# Tuning a nanobody against a clostridial DUF2513 protein

The target was a DUF2513 domain-containing protein from Clostridia: MNVNEKIISTKTELLETIKQGVNILDYIKDERDIDFVTNAIVIEKNDEDSYYEETAEIVFKSILYYVLFTDGETKTLNRCKEIAKYGINGIDGINKIRDLVANEERANILFKPVEIASEATAKAVFEKLNERLSKI

The starting binder was a 113-residue nanobody: DVQLVESGGGLVQPGGSLRLSCAASESIIRLYSLAWYRQGPGEQRELVAVISRDGTTTYADSVKGRFTISRDNAKNMVYLLMSNLRPEDTAVYYCNRRDGEPWGQGTQVTVSS

Modelled complex:
């Protein structure tokens, strides 16, 4: 991922760049950058490839596609965090996210795992996601 | 919706081999790490082997060197090849996303002379 002529390639480098107040969404150029950002923020080595962590990454990617490619949206990490918080408010909040992502093709596809999960499981996924987003 | 189905269990003698199969949906194969678990009589379910989204494999110490997890994405299958089987490998074997729900019915493996 290229940020102001600097190649950012590790989680530590990405988190430092965010801490400096850079809007990293401005520098996403392609799918590889999206995959790097979502993996770096959500996946922790000690969480052992769990369903909840992997689903949280997939949901964050859904939200990120929505924010990046929807006209009129605020293209910031804070907007992504705001949307992710809807999901801890139960089925009404999850449905609000569902309605947002429905019109962006890739976001819609990536939302499928939480759409088909039980309410309790989907809520646990969003709790995991929001815990990871709270660190940035 | 049933997305993971285990099969291939049976009765086998000590020292024998058996291959378990797990049929998975295309979306599960494409998006998730997959694992085999087992549960012996009166025991808690334990992790046996993981195949990560990037193809990396890991194993419980009790089966390392004897069991091999693999996947065939074209057939939407995950496998557990079990070799040099021991009576303590007797269990119901389950395939799932790591810590995912729901659990299938599993497939029984019995190692007995």
């Amino acid at each position: 991922m290229n940020v102001n002529e600097k190649i950012i390639s590790t989680k530590t480098e990405l988190l430092e760049t965010i801490k400096q107040g850079v809007n990293i969404l401005d520098y996403i150029k392609d799918e590889r950058d999206i995959d790097f950002v979502t993996n770096a923020i959500v996946i922790e080595k000690n969480d052992e490839d769990s369903y909840y962590e992997e689903t949280a990454e997939i949901v964050f990617k859904s939200i990120l596609y929505y924010v990046l490619f929807t006209d009129g949206e605020t293209k910031t990490l804070n907007r992504c965090k705001e949307i992710a918080k809807y999901g801890i408010n139960g089925i009404d909040g999850i449905n609000k996210i569902r309605d947002l992502v429905a019109n962006e093709e890739r976001a819609n596809i990536l939302f499928k795992p939480v759409e088909i999960a039980s309410e309790a499981t989907a809520k646990a996924v969003f709790e995991k996601l929001n815990e990871r987003l709270s660190k940035i | 919706d049933v997305q993971l189905v285990e099969s291939g269990g049976g009765l086998v003698q000590p020292g024998g081999s058996l291959r378990l199969s797990c049929a998975a949906s295309e979306s599960i194969i494409r998006l998730y790490s997959l694992a085999w678990y087992r549960q012996g009589p009166g025991e808690q379910r334990e992790l046996v082997a993981v195949i990560s989204r990037d193809g990396t494999t890991t194993y419980a110490d009790s089966v390392k060197g004897r069991f091999t997890i693999s996947r065939d994405n074209a057939k939407n299958m995950v496998y557990l090849l079990m070799s040099n089987l021991r009576p303590e490998d007797t269990a119901v074997y389950y395939c799932n996303r790591r810590d995912g729900e729901p659990w299938g019915q599993g497939t029984q493996v019995t190692v007995s002379s």

The site combined an acidic stretch of the target (Glu48, Asp49, Glu54 and Glu57) with a helical surface formed by Tyr51, Thr55 and Ile58. All three of the nanobody's binding loops reached it, notably through Leu31, Tyr32 and Ser33 in CDR1, Arg53 in CDR2, and Arg97 and Arg98 in CDR3. Numbering runs sequentially along each chain and follows no antibody scheme.

Every structure and binding change here was computed, not measured. Each round was built on, and compared with, the best design so far, called the reference.

## Round 1: Y32Q, S33E, R53K, D99L

Introducing Y32Q, S33E, R53K and D99L was predicted to lower binding sharply. No reliable pose emerged. The binder's Tyr32 had rested against target Tyr51, Glu54, Thr55 and Ile58, and Ser33 had hydrogen-bonded to Glu54. Removing the ring and placing an acid beside an acid may both have hurt.

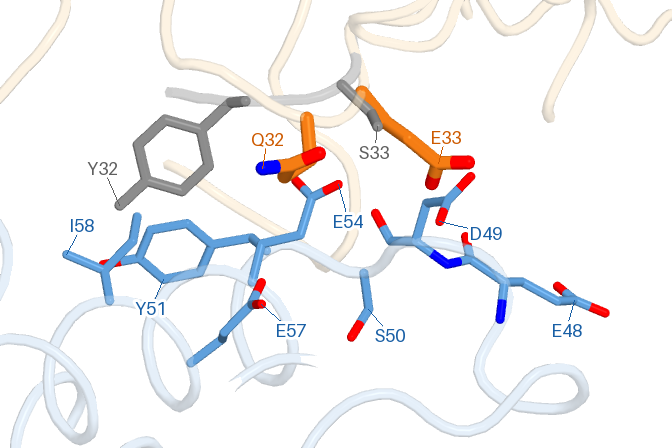
Y32Q and S33E overlaid on the earlier pose, with old side chains gray, new ones orange, and target residues including Tyr51, Glu54 and Ile58 blue. Throughout, dashed lines are the polar contacts of just the one model drawn; the text follows the consensus of the predictions, so the two can differ.

## Round 2: R98K, G100A

When R98K and G100A were modeled, the complex was stabilized, and both were carried forward. The binder's Lys98 gave up arginine's salt bridge to target Glu48, but settled against Ser50 and kept the backbone hydrogen bond with Tyr51.

Binder Ala100 packed against target Tyr51, which glycine had only grazed, so the added methyl group plausibly helped. Elsewhere, binder Asp99 gained hydrogen bonds to target Ser50, and binder Leu31 reached target Leu110.

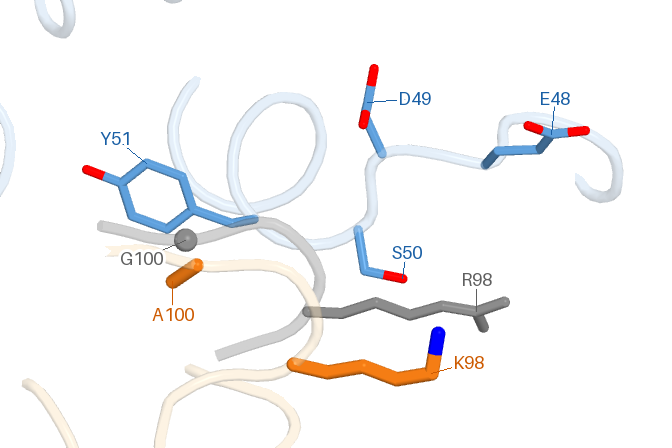
R98K and G100A beside target Glu48, Asp49, Ser50 and Tyr51.

## Round 3: L31F, R53H, R97Y, D99T

As a variant of the reference, the design with L31F, R53H, R97Y and D99T was a far weaker predicted binder. Its His53, shorter than arginine and usually neutral, lost the salt bridges to target Glu54 and Glu57. Binder Lys98 also lost its backbone bond with target Tyr51. New contacts, including binder Phe31 against target Pro113, apparently could not compensate.

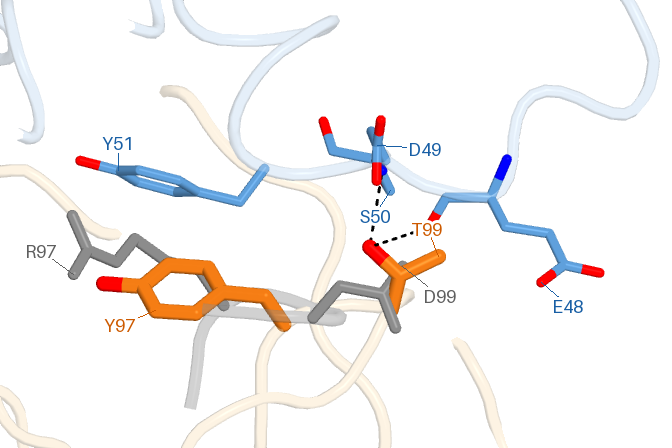
D99T and R97Y with target Glu48 through Tyr51.

## Round 4: L31I, D54K, K98R, D99Y

Introducing L31I, D54K, K98R and D99Y greatly reduced predicted binding. The pose was too uncertain to reveal a cause. Arginine at binder position 98 had been compatible with the starting interface, so suspicion fell more on the other substitutions, such as replacing Asp99 and its hydrogen bonds to target Ser50 with a bulky ring.

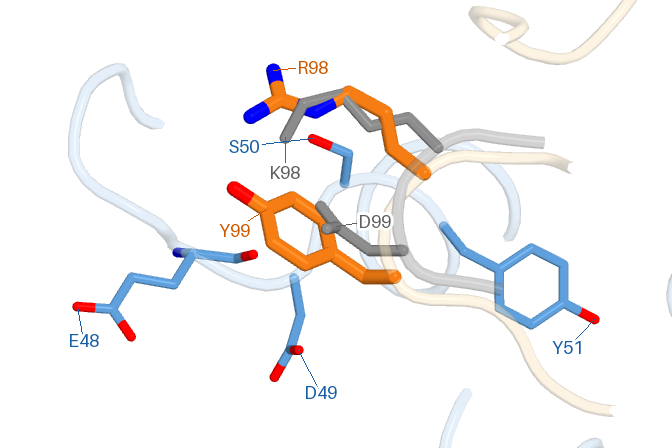
D99Y and K98R overlaid on the earlier pose near target Glu48 through Tyr51.

## Round 5: R30P, R97Q

When R30P and R97Q were modeled, the complex became more stable, making this the new reference. Binder position 30 had no lasting target contact before or after, and Gln97 lay against target Tyr51 as arginine had.

The binder's Asp1 gained a backbone hydrogen bond with target Ile116, while some contacts with target Ser50 and Leu110 disappeared. Proline may have stiffened CDR1 usefully, but the contacts did not clearly explain the gain.

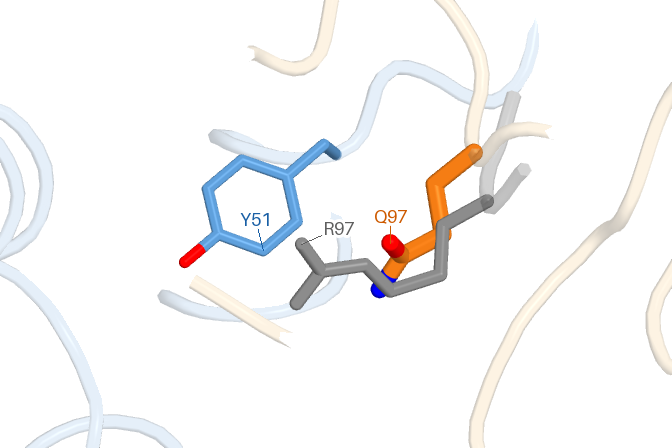
R97Q next to target Tyr51.

## Round 6: E26H, V50Q, S52F, K98N

The variant carrying E26H, V50Q, S52F and K98N was predicted to bind far more weakly than the reference. Its pose shifted, and binder Phe52 lost serine's hydrogen bond to target Asp49. In this reference, binder Lys98 had formed a salt bridge with target Glu48 and a backbone bond with Tyr51, whereas Asn98 merely leaned on Tyr51. Losing these polar anchors probably contributed.

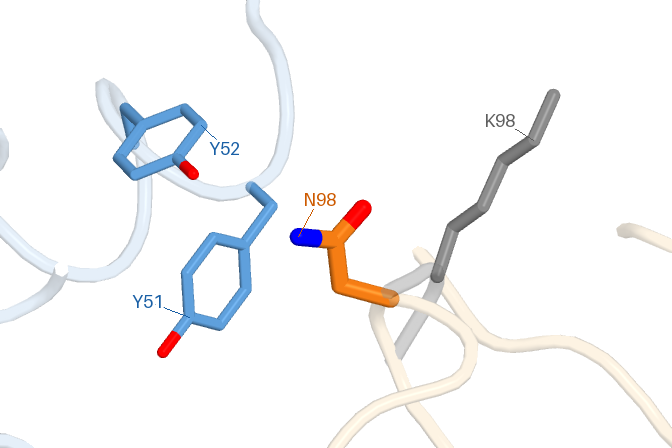
K98N near target Tyr51 and Tyr52, with the old binder overlaid on the new pose.

## Round 7: E26Y, S33A

Introducing E26Y and S33A was predicted to weaken binding severely. Binder Tyr26 kept contact with target Ile116 and added Lys112. Binder Ala33 retained the backbone hydrogen bond to target Glu54 but lacked the hydroxyl for serine's side-chain bond. That loss was a likely cause, although the two substitutions were not tested separately.

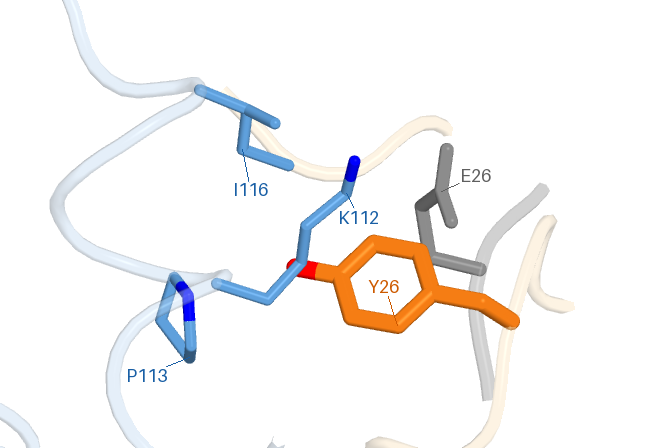
E26Y beside target Lys112, Pro113 and Ile116.

## Round 8: Y32D, V50K, R53F, K98H

When Y32D, V50K, R53F and K98H were modeled, the complex was greatly destabilized, with no dependable pose. The binder had traded its central aromatic ring for an acid and given up the salt-bridging side chains of Arg53 and Lys98. Both changes seemed poorly suited to an acidic site.

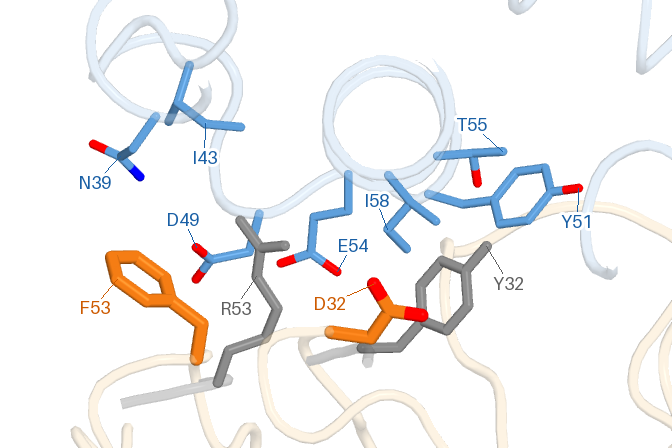
Y32D and R53F overlaid on the earlier pose near target Tyr51, Glu54, Thr55 and Ile58.

## Round 9: V50I, A100G

As a variant of the reference, the V50I and A100G design was a weaker predicted binder. Binder position 50 lost only a marginal contact with target Asp49, while Gly100 gave up alanine's packing against target Tyr51. This fitted the suggestion from round 2 that a methyl group there was useful.

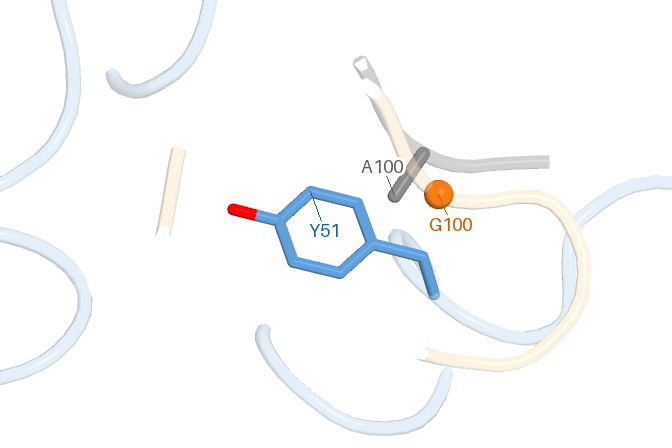
A100G next to target Tyr51.

## Round 10: L31P, Y32W

Introducing L31P and Y32W caused a large drop in predicted binding. The binder could not be placed reliably. Its Leu31 had packed against target Ile58 and Pro113, and its Tyr32 had hydrogen-bonded to target Thr55. Tryptophan may have been too large, or a second proline directly after Pro30 may have distorted the loop.

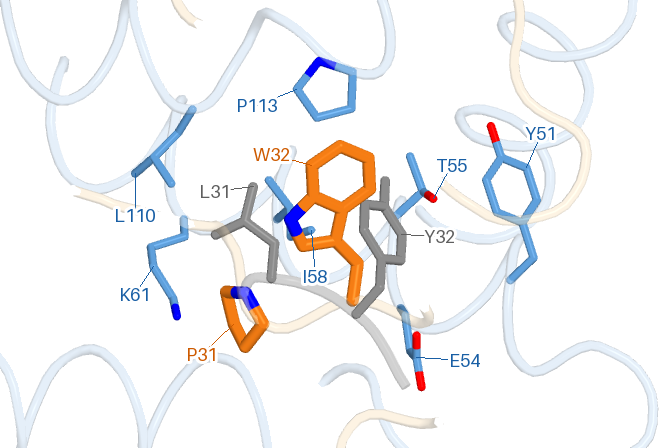
Y32W and L31P among target Tyr51, Thr55, Ile58 and Pro113.

## Round 11: L34M, D54E, Q97R, D99G

When L34M, D54E, Q97R and D99G were modeled, the complex was stabilized, and all four entered the reference. Binder positions 34 and 54 still made no persistent target contact, the restored Arg97 lay against target Tyr51 as glutamine had, and Gly99 only brushed that ring.

These contacts did not account for the improvement. One possibility was that adding an arginine and removing an aspartate made CDR3 a better electrostatic match for the site.

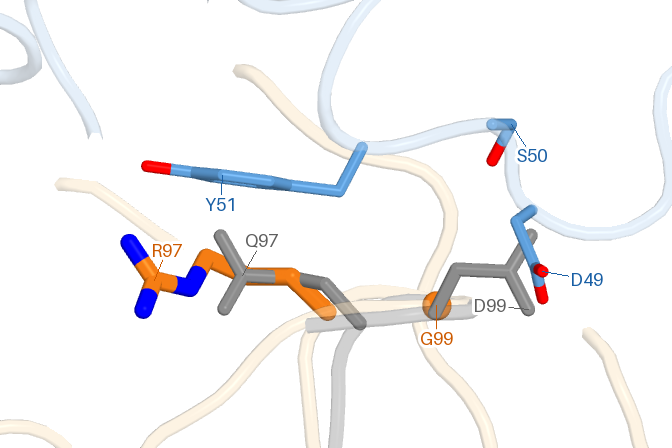
Q97R and D99G beside target Asp49, Ser50 and Tyr51.

## Round 12: Y32I, R53P, R97F, K98E

The variant with Y32I, R53P, R97F and K98E was a much poorer predicted binder than the reference. It had no trustworthy pose. Along with the binder's Tyr32 ring, it removed positive charge from CDR2 and CDR3 and added a glutamate, which the target's acids would likely repel.

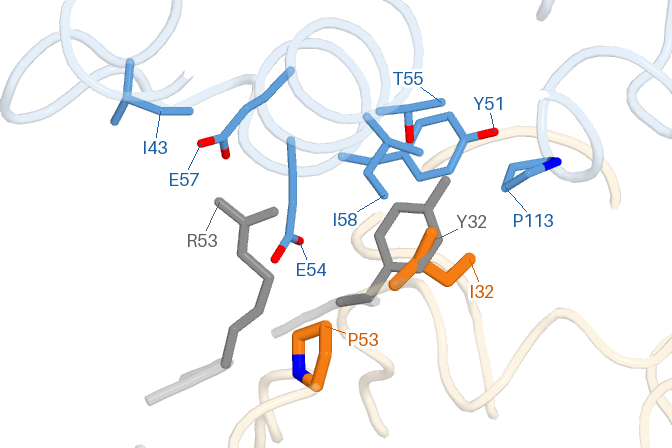
Y32I and R53P near target Tyr51, Glu54, Glu57 and Ile58.

## Round 13: E26L, A100Y

Introducing E26L and A100Y was predicted to lower binding steeply. Binder Tyr100 reached beyond target Tyr51 to Tyr52 and hydrogen-bonded to Thr121. However, binder Leu26 only grazed target Ile116, where glutamate had packed, and binder Asp1 lost its backbone bond to the same residue. Loosening this edge may have outweighed the new contacts.

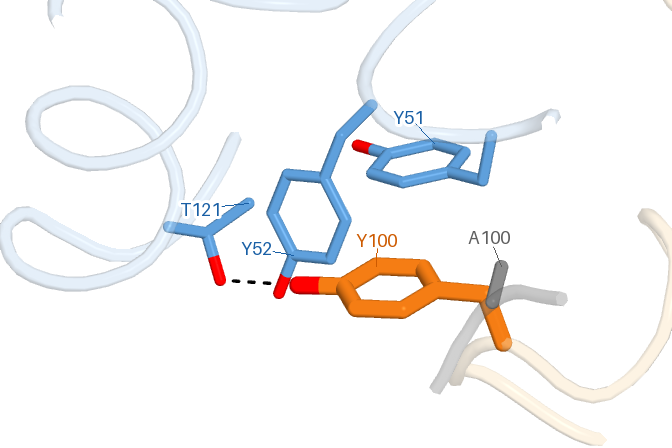
A100Y with target Tyr51, Tyr52 and Thr121.

## Round 14: R97G, G99R

When R97G and G99R were modeled, the complex became far less stable. Binder Gly97 all but lost contact with target Tyr51. Although binder Arg99 now packed against that residue, the backbone bond from Lys98 to it was gone. Relocating the arginine preserved net charge, suggesting that its placement and the loop's shape mattered.

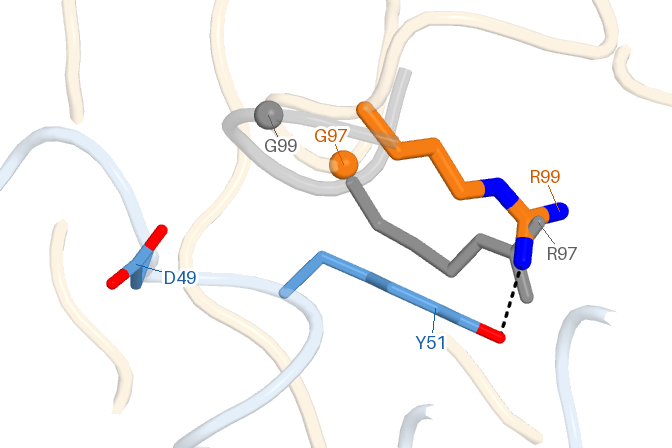
G99R and R97G near target Asp49 and Tyr51.

## Round 15: Y32F, S33V, R97W, A100P

As a variant of the reference, the design with Y32F, S33V, R97W and A100P was a far weaker predicted binder. Its Phe32 no longer hydrogen-bonded to target Thr55 or packed against Ile58, and its Val33 lost serine's hydrogen bonds to target Glu54. Binder Trp97 and Pro100 widened their packing, but added nonpolar contact seemed a poor exchange for those hydroxyl groups.

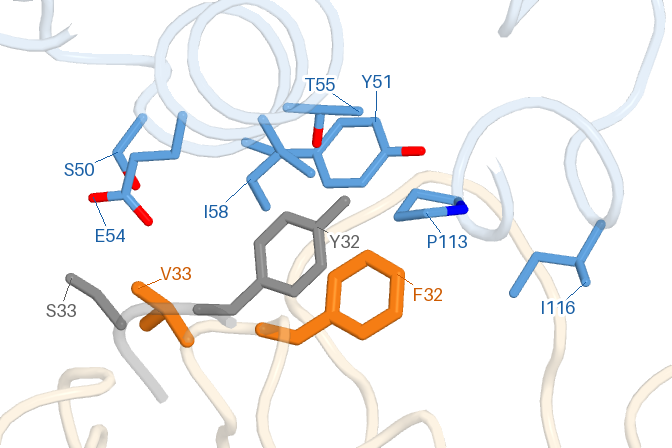
Y32F and S33V among target Tyr51, Glu54, Thr55 and Pro113.

## Round 16: S33R, A100V

Introducing S33R and A100V sharply reduced predicted binding. Binder Val100 touched target Tyr51 as alanine had, and Arg33 replaced serine's side-chain hydrogen bond with a salt bridge to target Glu54.

Nearby, binder Tyr32 lost packing against target Thr55, while binder Arg53 lost packing against target Glu54 and sat close to the like-charged Lys61. The long new arginine may have crowded its neighbors.

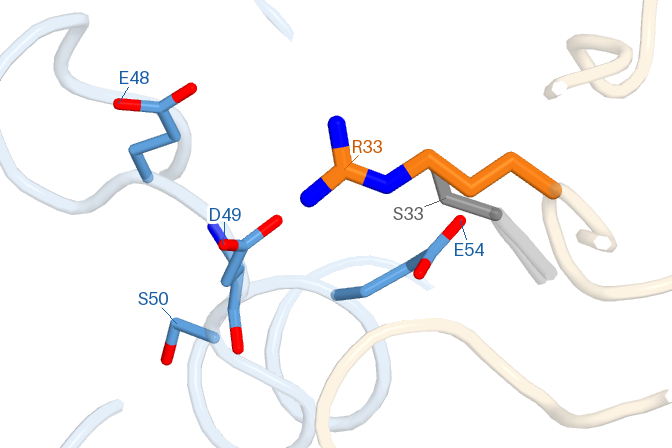
S33R beside target Glu48, Asp49, Ser50 and Glu54.

## Round 17: I28T, L31M, R53I, A100E

When I28T, L31M, R53I and A100E were modeled, the complex was strongly destabilized, and its pose was uncertain. Binder Ile53 could not reproduce arginine's salt bridges to target Glu54 and Glu57, and Glu100 put a charge where a methyl group had met target Tyr51. Either could have contributed.

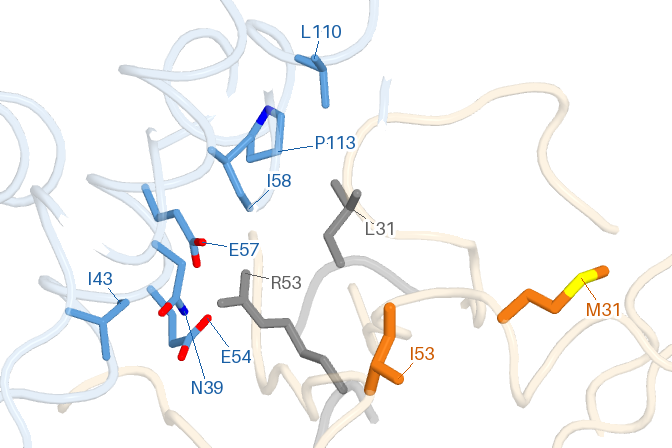
R53I and L31M near target Glu54, Glu57, Ile58 and Pro113.

## The best design

The round 11 design ranked best, with far better predicted binding than the start. Its net substitutions were R30P, L34M, D54E, R98K, D99G and G100A, and its interface was modeled with confidence.

Its sequence was: DVQLVESGGGLVQPGGSLRLSCAASESIIPLYSMAWYRQGPGEQRELVAVISREGTTTYADSVKGRFTISRDNAKNMVYLLMSNLRPEDTAVYYCNRKGAEPWGQGTQVTVSS

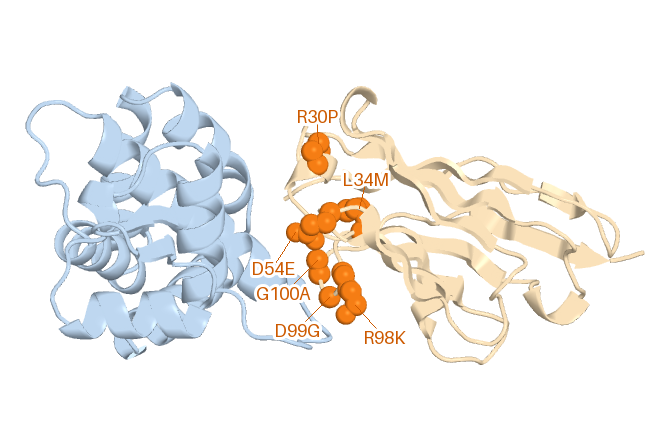
The final complex, with the target pale blue, the binder pale orange, and side chains that differ from the start as orange spheres.

## What this target wants

The predictions favored keeping the binder's original core. That meant a hydrophobic Leu31 against target Ile58 and Pro113, Tyr32 with both its ring and its hydrogen bond to target Thr55, a small hydroxyl-bearing Ser33 at target Glu54, and Arg53 bridging target Glu54 and Glu57. Every variant that altered this core fared far worse, though each carried several substitutions.

Around target Tyr51, the preferred CDR3 had a long side chain at 97, a backbone hydrogen bond from Lys98 and a small alanine at 100. At the edge, binder Asp1 and Glu26 held target Ile116.

The predictions argued against adding acids opposite the acidic stretch, stripping hydroxyls from CDR1, or putting bulky side chains at binder positions 33 and 100. Extra contacts, even a new salt bridge, did not rescue designs that disturbed the existing anchors.